# Mutating a minibinder against CinA

The target was the damage-inducible protein CinA from Pseudomonadota.

Target sequence: MSSHLNLTLAAKNLGHFLNTTHMRLVTAESCTGGWLGQCITDISGSSAWYDRGFITYSNAAKTDMLQVQAETIERFGAVSAEVARQMTQGALQNSLADYAIAITGVAGPTGGTTEKPVGTVYIAWQKRTQLAHVTLEYFIGNRQEIRQQAVYTALNLIPAELSAIKSA

Starting binder sequence: MTREEAIALMREHARIEEVGELPGMAEYASGLMRFYEKNGANDPELREAYDAFAERYERLLDEDEARQ

This is the structural model for those sequences.
């Protein structure tokens, strides 16, 4: 079925991208609970391109580990573009990586609101010297399916500036 | 990208001999993978093309890693 996501191939492809661009990766995860980091570390040789991961499952962890501002969490919620951007910034500040990926969202089955229903996930990426980019996804499925889709999307989110090699 | 274009590209990349050194190859492969994820349900021809691409590409990535 369409839910058979190839996480391993996505992680290997990300590693190839990072190796060929000479970048090291840091991850910051909330609702995915370390699943992104697990997929990455499953890849033989990933220590050449993966520096570390932060599991900031609670709001306090986001503040304590990544210096996400408490005021930002209060104003916009932990599941927000603003928090996702601060998560990548904090991950870079607390690592030796050149590239950060962050995930925050509502995996369910509870915790959704009208404004941010179950399946709402923000995924951010940021190169160290650049502003973060954030994508908002609305995944469908149960808790594990939502988390898997978030991990897959994060692994498969490679910066658009390199697409110029493939001319239309 | 059209379905027919994706199938053609997947079939072409199922025959490549090595991954490129340029980061554009990874982004290109990522696009095919995302296309399949969004469009592959109940499409046996697209699935067959994707499976051939994915198997070949993963093997080449493994071979490239082993050389380093």
């Amino acid at each position: 079925m369409s839910s058979h996501l190839n996480l391993t191939l996505a992680a290997k492809n990300l590693g190839h991208f990072l190796n060929t661009t000479h970048m090291r990766l840091v991850t910051a995860e909330s609702c995915t609970g370390g699943w992104l980091g697990q997929c990455i570390t499953d890849i033989s040789g990933s220590s050449a391109w993966y520096d570390r991961g932060f599991i900031t499952y609670s709001n306090a962890a986001k503040t304590d580990m990544l210096q996400v501002q408490a005021e930002t969490i209060e104003r916009f919620g932990a599941v927000s573009a603003e928090v996702a951007r601060q998560m990548t910034q904090g991950a870079l500040q607390n690592s030796l990586a050149d590239y950060a990926i962050a995930i925050t969202g509502v995996a369910g089955p509870t915790g959704g609101t009208t404004e941010k229903p179950v399946g709402t996930v923000y995924i951010a990426w940021q190169k160290r010297t650049q502003l973060a980019h954030v994508t908002l996804e609305y995944f469908i499925g149960n808790r594990q399916e939502i988390r898997q889709q978030a991990v897959y999307t994060a692994l498969n989110l490679i910066p658009a500036e390199l697409s110029a090699i493939k001319s239309a | 990208m059209t379905r027919e274009e994706a199938i053609a590209l997947m079939r072409e990349h199922a025959r490549i001999e090595e991954v490129g050194e340029l980061p554009g190859m990874a982004e290109y492969a990522s696009g095919l993978m995302r296309f399949y994820e969004k469009n592959g349900a109940n499409d046996p021809e697209l699935r067959e093309a994707y499976d051939a691409f994915a198997e070949r590409y993963e093997r080449l990535l493994d071979e490239d890693e082993a050389r380093q």

All structures and outcomes described here are computed predictions, and none was measured in the laboratory.

1. Met33→Tyr + Glu58→Ile was predicted to be highly damaging relative to the starting design. On the binder's second helix, Met33 had rested against the target's Leu9 and Ala10, whereas tyrosine lay against Tyr152 and Asn156. On the third helix, isoleucine kept Glu58's contact with target Leu9 but could not replace its salt bridge to Lys12. Either mutation could have been responsible, and neither was kept.

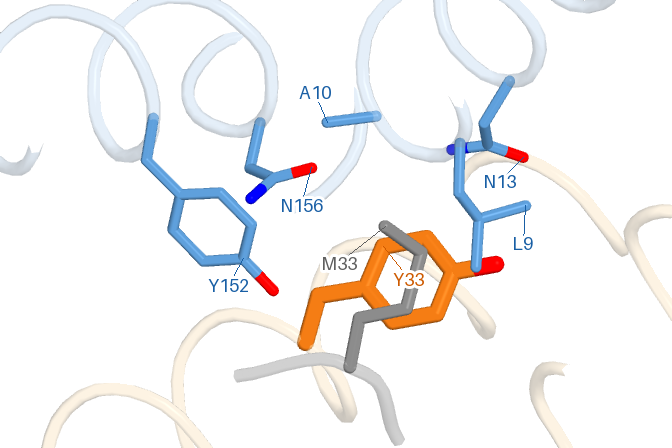
Met33→Tyr near target Leu9, Ala10, Tyr152 and Asn156, with the old side chain in gray, the new one in orange and target residues in blue. Only one of the repeated predictions is pictured each time, with dashes for its possible hydrogen bonds; some don't hold up in repeat predictions, and the text doesn't count them.

2. With Ser30→Pro + Tyr50→Phe, predicted affinity rose. Proline gave up serine's side-chain hydrogen bonds to target Asn156, kept a backbone one, and settled against Pro159, Ala160 and Ser163, a small, mostly nonpolar patch that plausibly suits its compact ring. Phe50, on the third helix, only grazed target Leu9 and Tyr152. The binder also shifted, bringing its Leu22 onto target His16 and its Met33 onto target Tyr152. The mutations were not separated, and the pair became the working design.

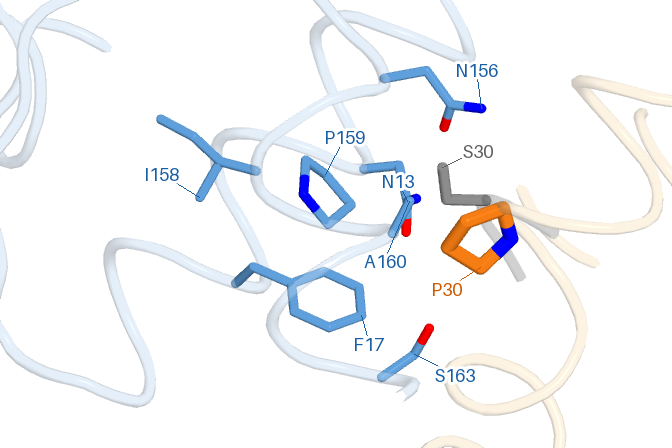
Ser30→Pro beside target Asn156, Pro159, Ala160 and Ser163.

3. Phe50→Leu + Leu61→Met was expected to reduce affinity sharply. Little changed locally: Met61 touched target Lys12 and His16 as leucine had, and position 50 lost only a faint contact with target Tyr152. Farther away, the binder's Arg34 and Lys38 lost their salt bridges to target Glu137, and Pro30 lost its backbone hydrogen bond. The contacts at the mutated sites did not explain why.

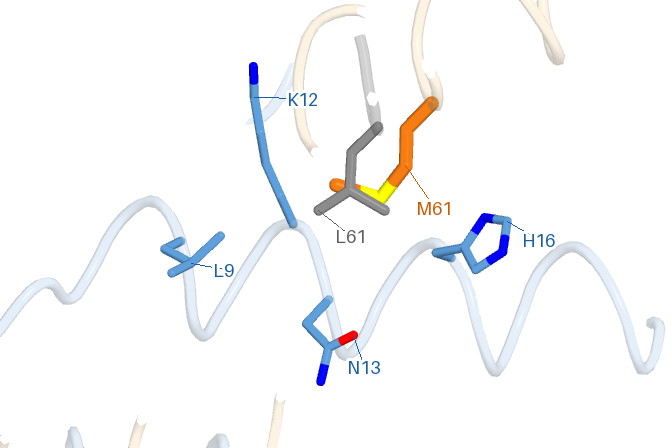
Leu61→Met with target Lys12, Asn13 and His16.

4. Ala29→Asp made the modelled interface deteriorate badly. This second-helix alanine had just brushed target Asn13, and aspartate found no lasting partner. The binder moved, pulling its Ala26 off target Phe17 and its Pro30 off target Pro159. A charged group may be hard to accommodate so near the contact surface without anything to pair with.

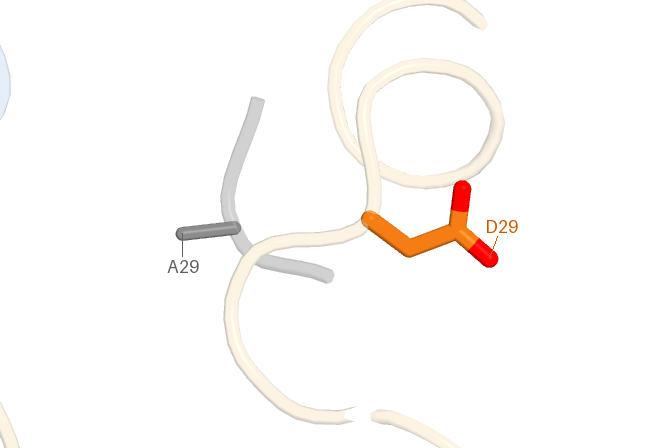
Ala29→Asp with the old binder superimposed on the new pose, where no target residue lies near enough to be drawn.

5. For Leu22→Asn, the predicted effect was strongly negative. Leucine, early in the second helix, had leaned on target His16, while the polar asparagine made no stable contact. The backbone hydrogen bond between binder Pro30 and target Asn156 also disappeared, suggesting that leucine's nonpolar bulk helped to seat the helix.

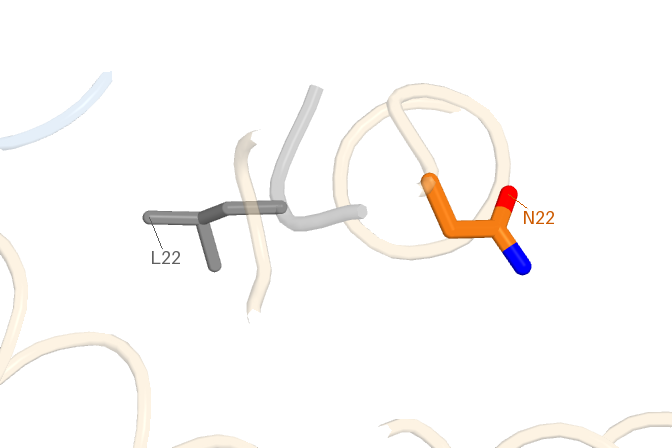
Leu22→Asn with the old binder overlaid on the new pose and no target residue within drawing distance.

6. Predicted affinity fell with Ala54→Asp. Alanine, on the third helix, had scarcely reached target Asn6 and Leu9. Aspartate pressed against both and hydrogen-bonded to Asn6, but binder Met33 lost its backbone hydrogen bond to target Tyr152. The added contacts may not have repaid the cost of drawing a carboxylate away from water.

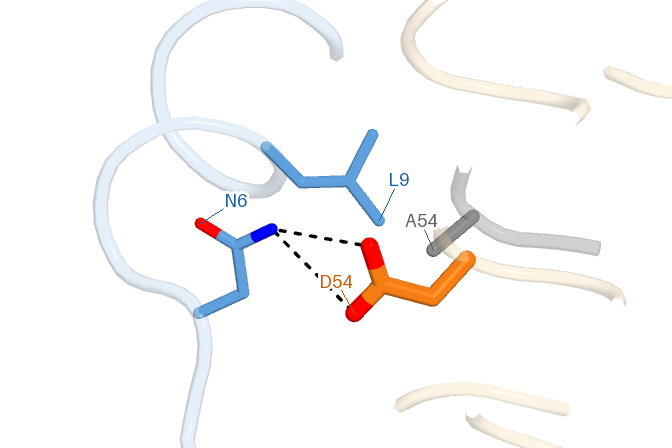
Ala54→Asp next to target Asn6 and Leu9.

7. Pro30→Trp + Ala54→Gln was predicted to be very damaging. Tryptophan exchanged proline's patch around target Pro159 and Ala160 for Leu14, Phe17, Asn156 and Ile158, and glutamine hydrogen-bonded to target Asn6. Meanwhile, binder Met33 stopped packing against target Tyr152. The bulky indole may have disturbed the fit of the second helix, though glutamine could share the blame.

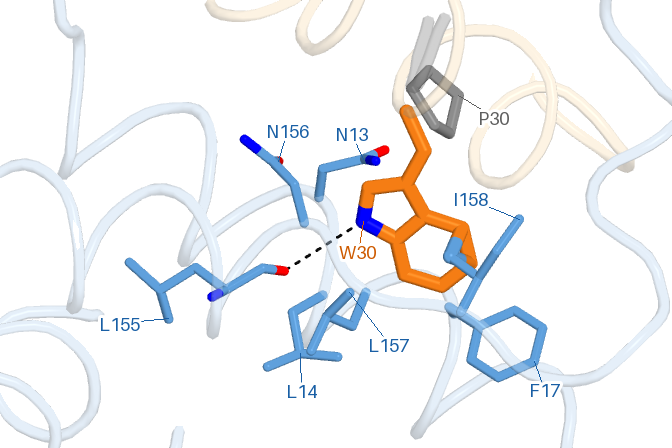
Pro30→Trp among target Leu14, Phe17, Asn156 and Ile158.

8. The variant Arg47→Gly + Tyr57→Asn brought a steep fall in predicted affinity. Both sites lay on the third helix. Asparagine preserved tyrosine's hydrogen bond to target Asn13 and its contact with Leu9, but no longer packed against Asn13. Glycine removed a marginal contact with target His4 and may have loosened the helix. The binder shifted, and its Pro30 left target Pro159 and Ala160.

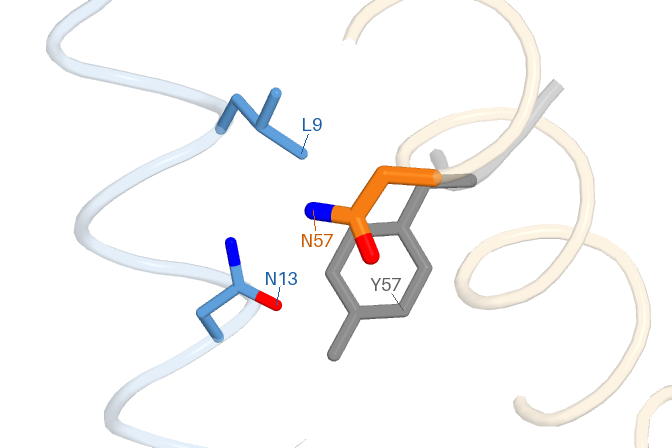
Tyr57→Asn facing target Leu9 and Asn13.

9. Glu27→Thr + Tyr57→Ala had a large negative predicted effect. Position 27, on the second helix, only skimmed the target near Ser163 with either side chain. Alanine at 57, however, lost both the packing and the hydrogen bond with target Asn13 and hardly reached Leu9. Removal of the ring seemed the likelier cause, although this variant did not isolate it.

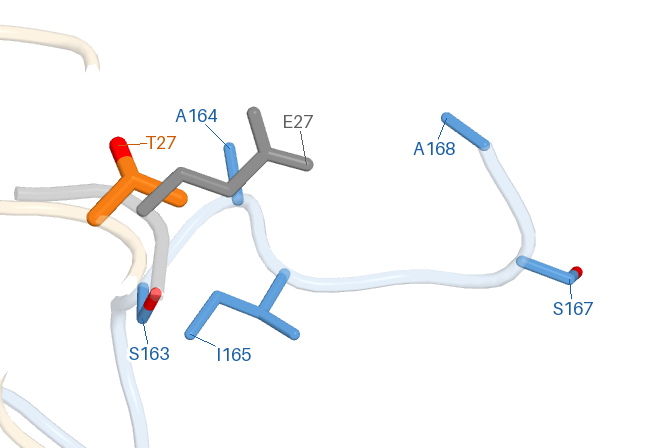
Glu27→Thr near target Ser163 and Ser167.

10. Arg34→Lys + Arg47→Lys was predicted to be tolerated, with no clear gain, and was not carried forward. Lys34 lost arginine's salt bridge to target Glu137, Lys47 lost a light touch on target His4, and binder Glu37 no longer hydrogen-bonded to target Thr153. These polar contacts appeared dispensable here, at least with the positive charges conserved.

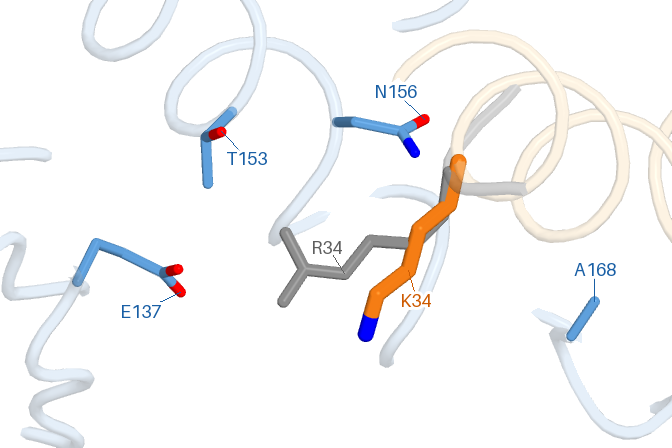
Arg34→Lys with target Glu137, Thr153 and Asn156.

11. Glu37→Leu + Tyr57→Phe left predicted affinity about level. On the second helix, leucine gave up glutamate's hydrogen bonds to target His4 and Thr153, but still lay against Leu5 and Tyr152 and added Gln149. Phenylalanine kept the ring against target Leu9 and Asn13 without the hydrogen bond. Packing may matter more than hydrogen bonding at both sites, unless the mutations offset each other. The working design was unchanged.

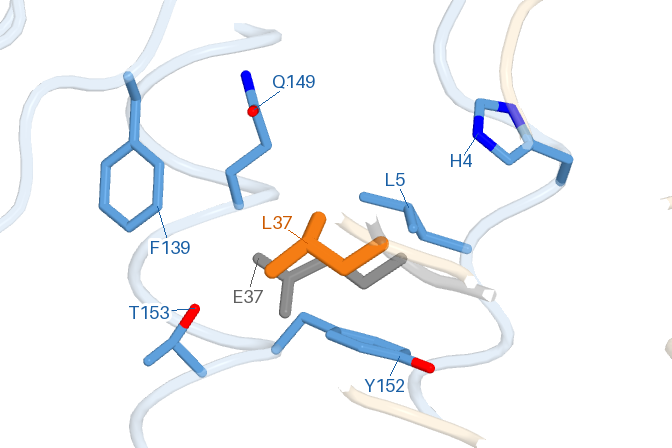
Glu37→Leu among target His4, Leu5, Gln149, Tyr152 and Thr153.

12. The modelled interface deteriorated severely with Arg34→Trp + Glu37→Val. Tryptophan traded the salt bridge to target Glu137 for contacts with Thr153, Asn156, Leu157 and Ala160, while the short, branched valine retained only target Tyr152. Binder Ala26 came off target Phe17, and binder Pro30 lost its hydrogen bond and its contact with Ala160. Tryptophan may have competed for proline's space, and valine is also a poor helix former.

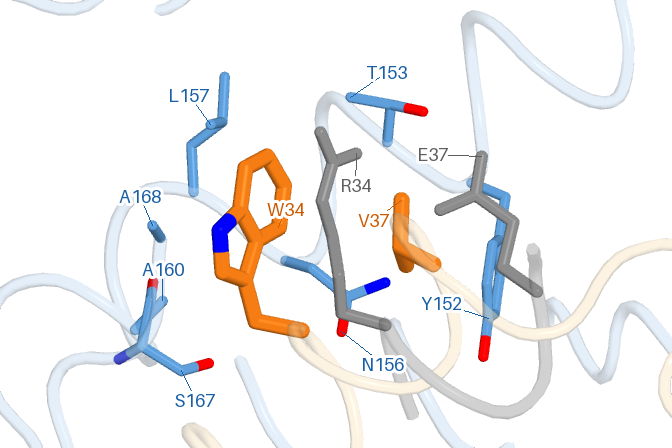
Arg34→Trp + Glu37→Val alongside target Tyr152, Thr153, Asn156, Leu157 and Ala160.

13. Leu22→Ala was expected to reduce affinity greatly. Alanine fell short of target His16, and binder Met33 lost its contact with target Asn156. Since alanine is nonpolar and favors helices, this result and the earlier asparagine variant together suggested that position 22 needed leucine's reach.

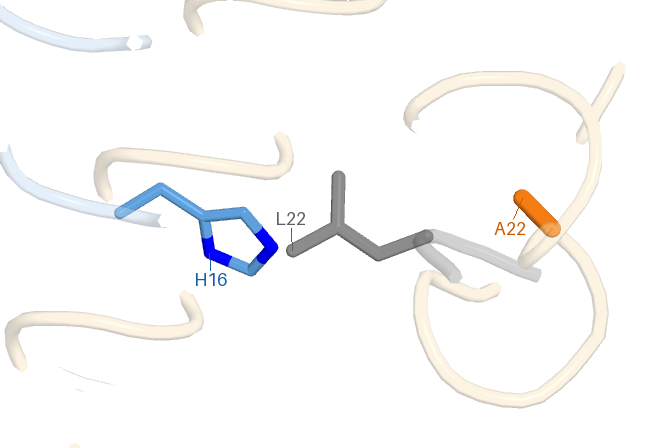
Leu22→Ala and target His16.

14. Ala41→Ser was predicted to be neutral. This residue sat in the loop after the second helix, where alanine had made only glancing contact with target His4. Serine fitted against the histidine more fully, but that peripheral contact apparently added little, and the mutation was not kept.

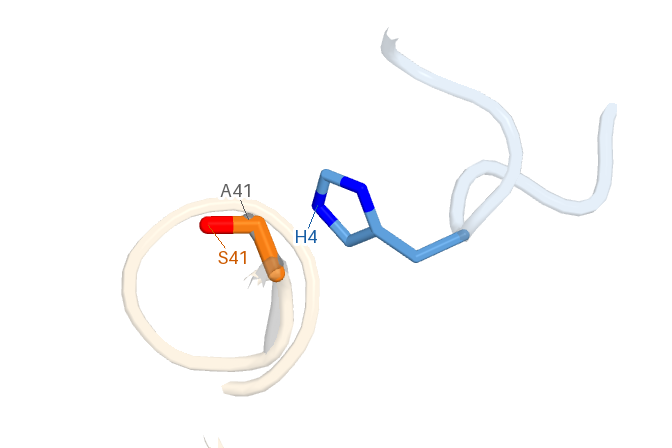
Ala41→Ser beside target His4.

15. For Pro30→Glu + Glu58→Lys, the predicted effect was severely negative. The variant could not be placed reliably on the target, so its contacts were unknown. Judging from the working design, glutamate would bring a charge to the patch at target Pro159 and Ala160, and lysine would turn the salt bridge with target Lys12 into a meeting of like charges. Either could have hurt.

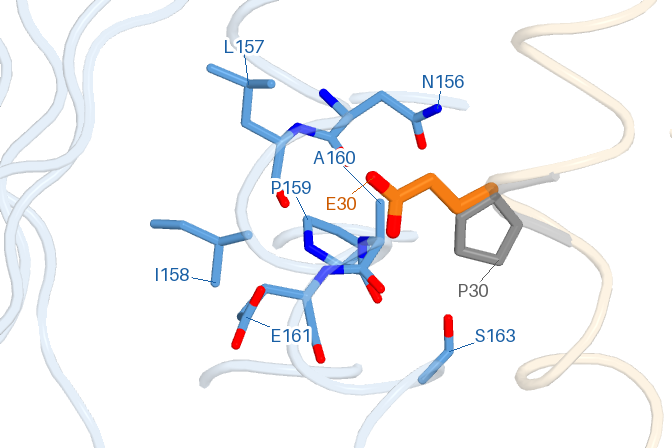
Pro30→Glu near target Asn156, Pro159, Ala160 and Ser163, with the variant superimposed on the earlier design's pose.

16. Ala26→Gln made little difference to predicted affinity. Glutamine kept alanine's contact with target Phe17 and hydrogen-bonded to His16, while binder Asp64 and Glu65 gained hydrogen bonds to target His16 and Asn19, respectively. These gains may have balanced the loss of binder Leu22 from His16 and of binder Met33 from target Asn156. The working design retained alanine.

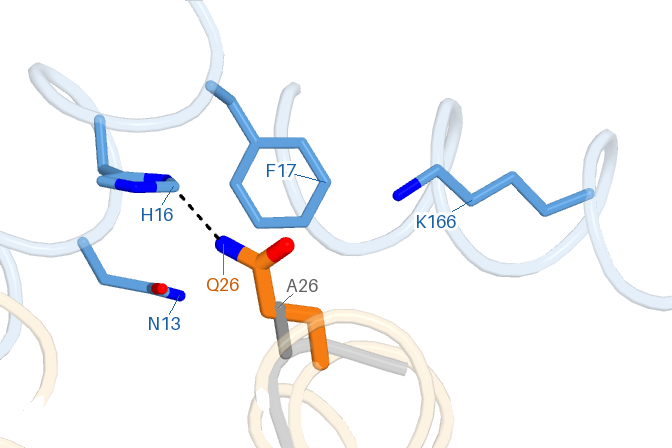
Ala26→Gln with target Asn13, His16 and Phe17.

17. Ala26→Leu + Arg67→Leu was predicted to be damaging. Leu26 reached target His16 as well as Phe17, but binder Leu22 lost His16, and binder Met33 stopped packing against target Tyr152 and Asn156. Unlike glutamine, leucine brought no new hydrogen bonds, which might explain the difference. Position 67, at the end of the third helix, had no persistent target contact either way, though an indirect effect remained possible.

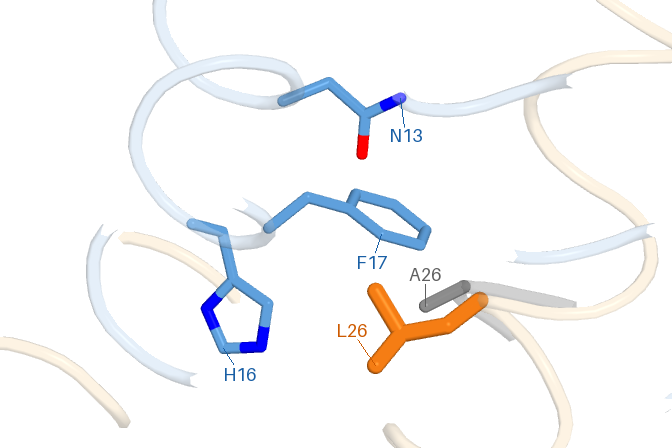
Ala26→Leu near target Asn13, His16 and Phe17.

18. Asp64→Tyr was expected to enhance affinity. Late in the third helix, aspartate had only grazed target His16, whereas tyrosine lay against both His16 and Thr20. Its broad ring probably covered surface that the short carboxylate could not, and it did so without displacing other contacts. The mutation joined the working design.

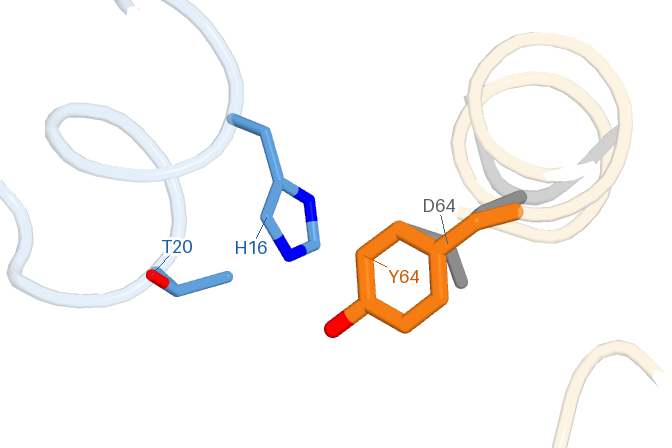
Asp64→Tyr next to target His16 and Thr20.

19. With Tyr57→Leu, predicted affinity fell relative to the updated working design. Leucine still touched target Leu9 but lost both the packing and the hydrogen bond with Asn13, and binder Met33 slipped off target Asn156. Given that the variant containing phenylalanine was tolerated, the useful feature here seemed to be an aromatic ring spanning Leu9 and Asn13. Tyrosine stayed.

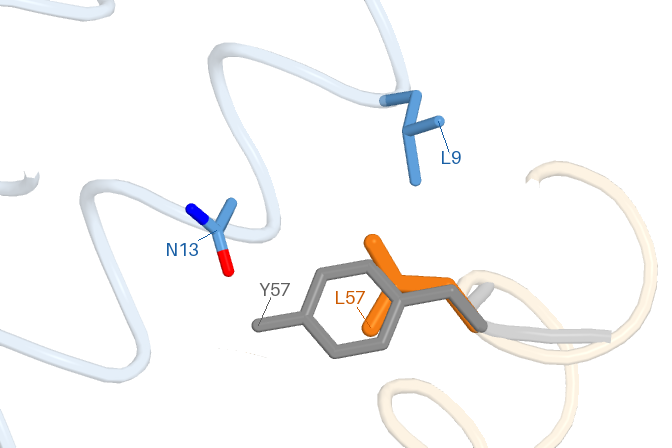
Tyr57→Leu facing target Leu9 and Asn13.

The best design overall was variant 18, which carried Ser30→Pro + Tyr50→Phe + Asp64→Tyr and was predicted to be far better than the starting binder.

Final sequence: MTREEAIALMREHARIEEVGELPGMAEYAPGLMRFYEKNGANDPELREAFDAFAERYERLLDEYEARQ

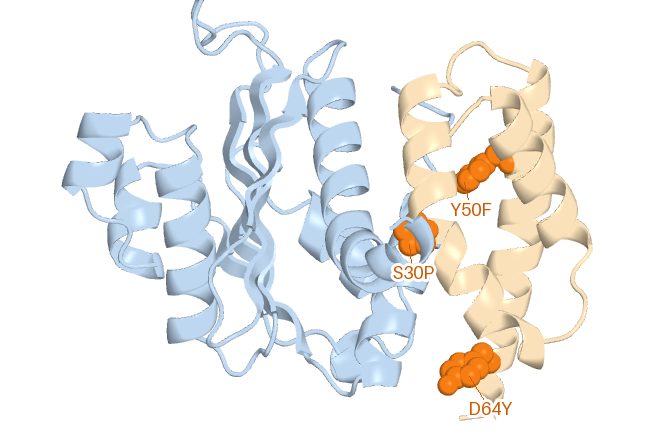
The whole final complex, with the target in pale blue, the binder in pale orange and the side chains that differ from the start as orange spheres.

Against this target, the predictions favored an interface carried by the binder's second and third helices. On the second, they favored leucine at 22 to reach target His16, alanine or glutamine at 26 against Phe17, and alanine over aspartate at 29. Compact Pro30 fitted the target's Pro159 and Ala160, although its benefit was never separated from that of Phe50. Binder Met33 spanned target Leu9, Ala10, Tyr152 and Asn156, and position 37 appeared to need a side chain long enough to meet target Leu5 and Tyr152.

On the third helix, the predictions favored aromatic rings: one at 57 across target Leu9 and Asn13, and tyrosine at 64 against target His16 and Thr20, with binder Leu61 between them. The best design also matched charges, pairing its Glu58 and Asp62 with target Lys12 and its Arg34 and Lys38 with target Glu137, though the Arg34 bridge seemed expendable.

The models argued against shortening Leu22, removing the ring at 57, or placing aspartate at 29 or 54. Variants with tryptophan at 30 or 34, glutamate at 30, or no acid at 58 also fared poorly, though each carried a second mutation. New contacts were often no help when they displaced existing ones, and the clearest predicted gain from a single mutation extended the interface at its edge while leaving the rest in place.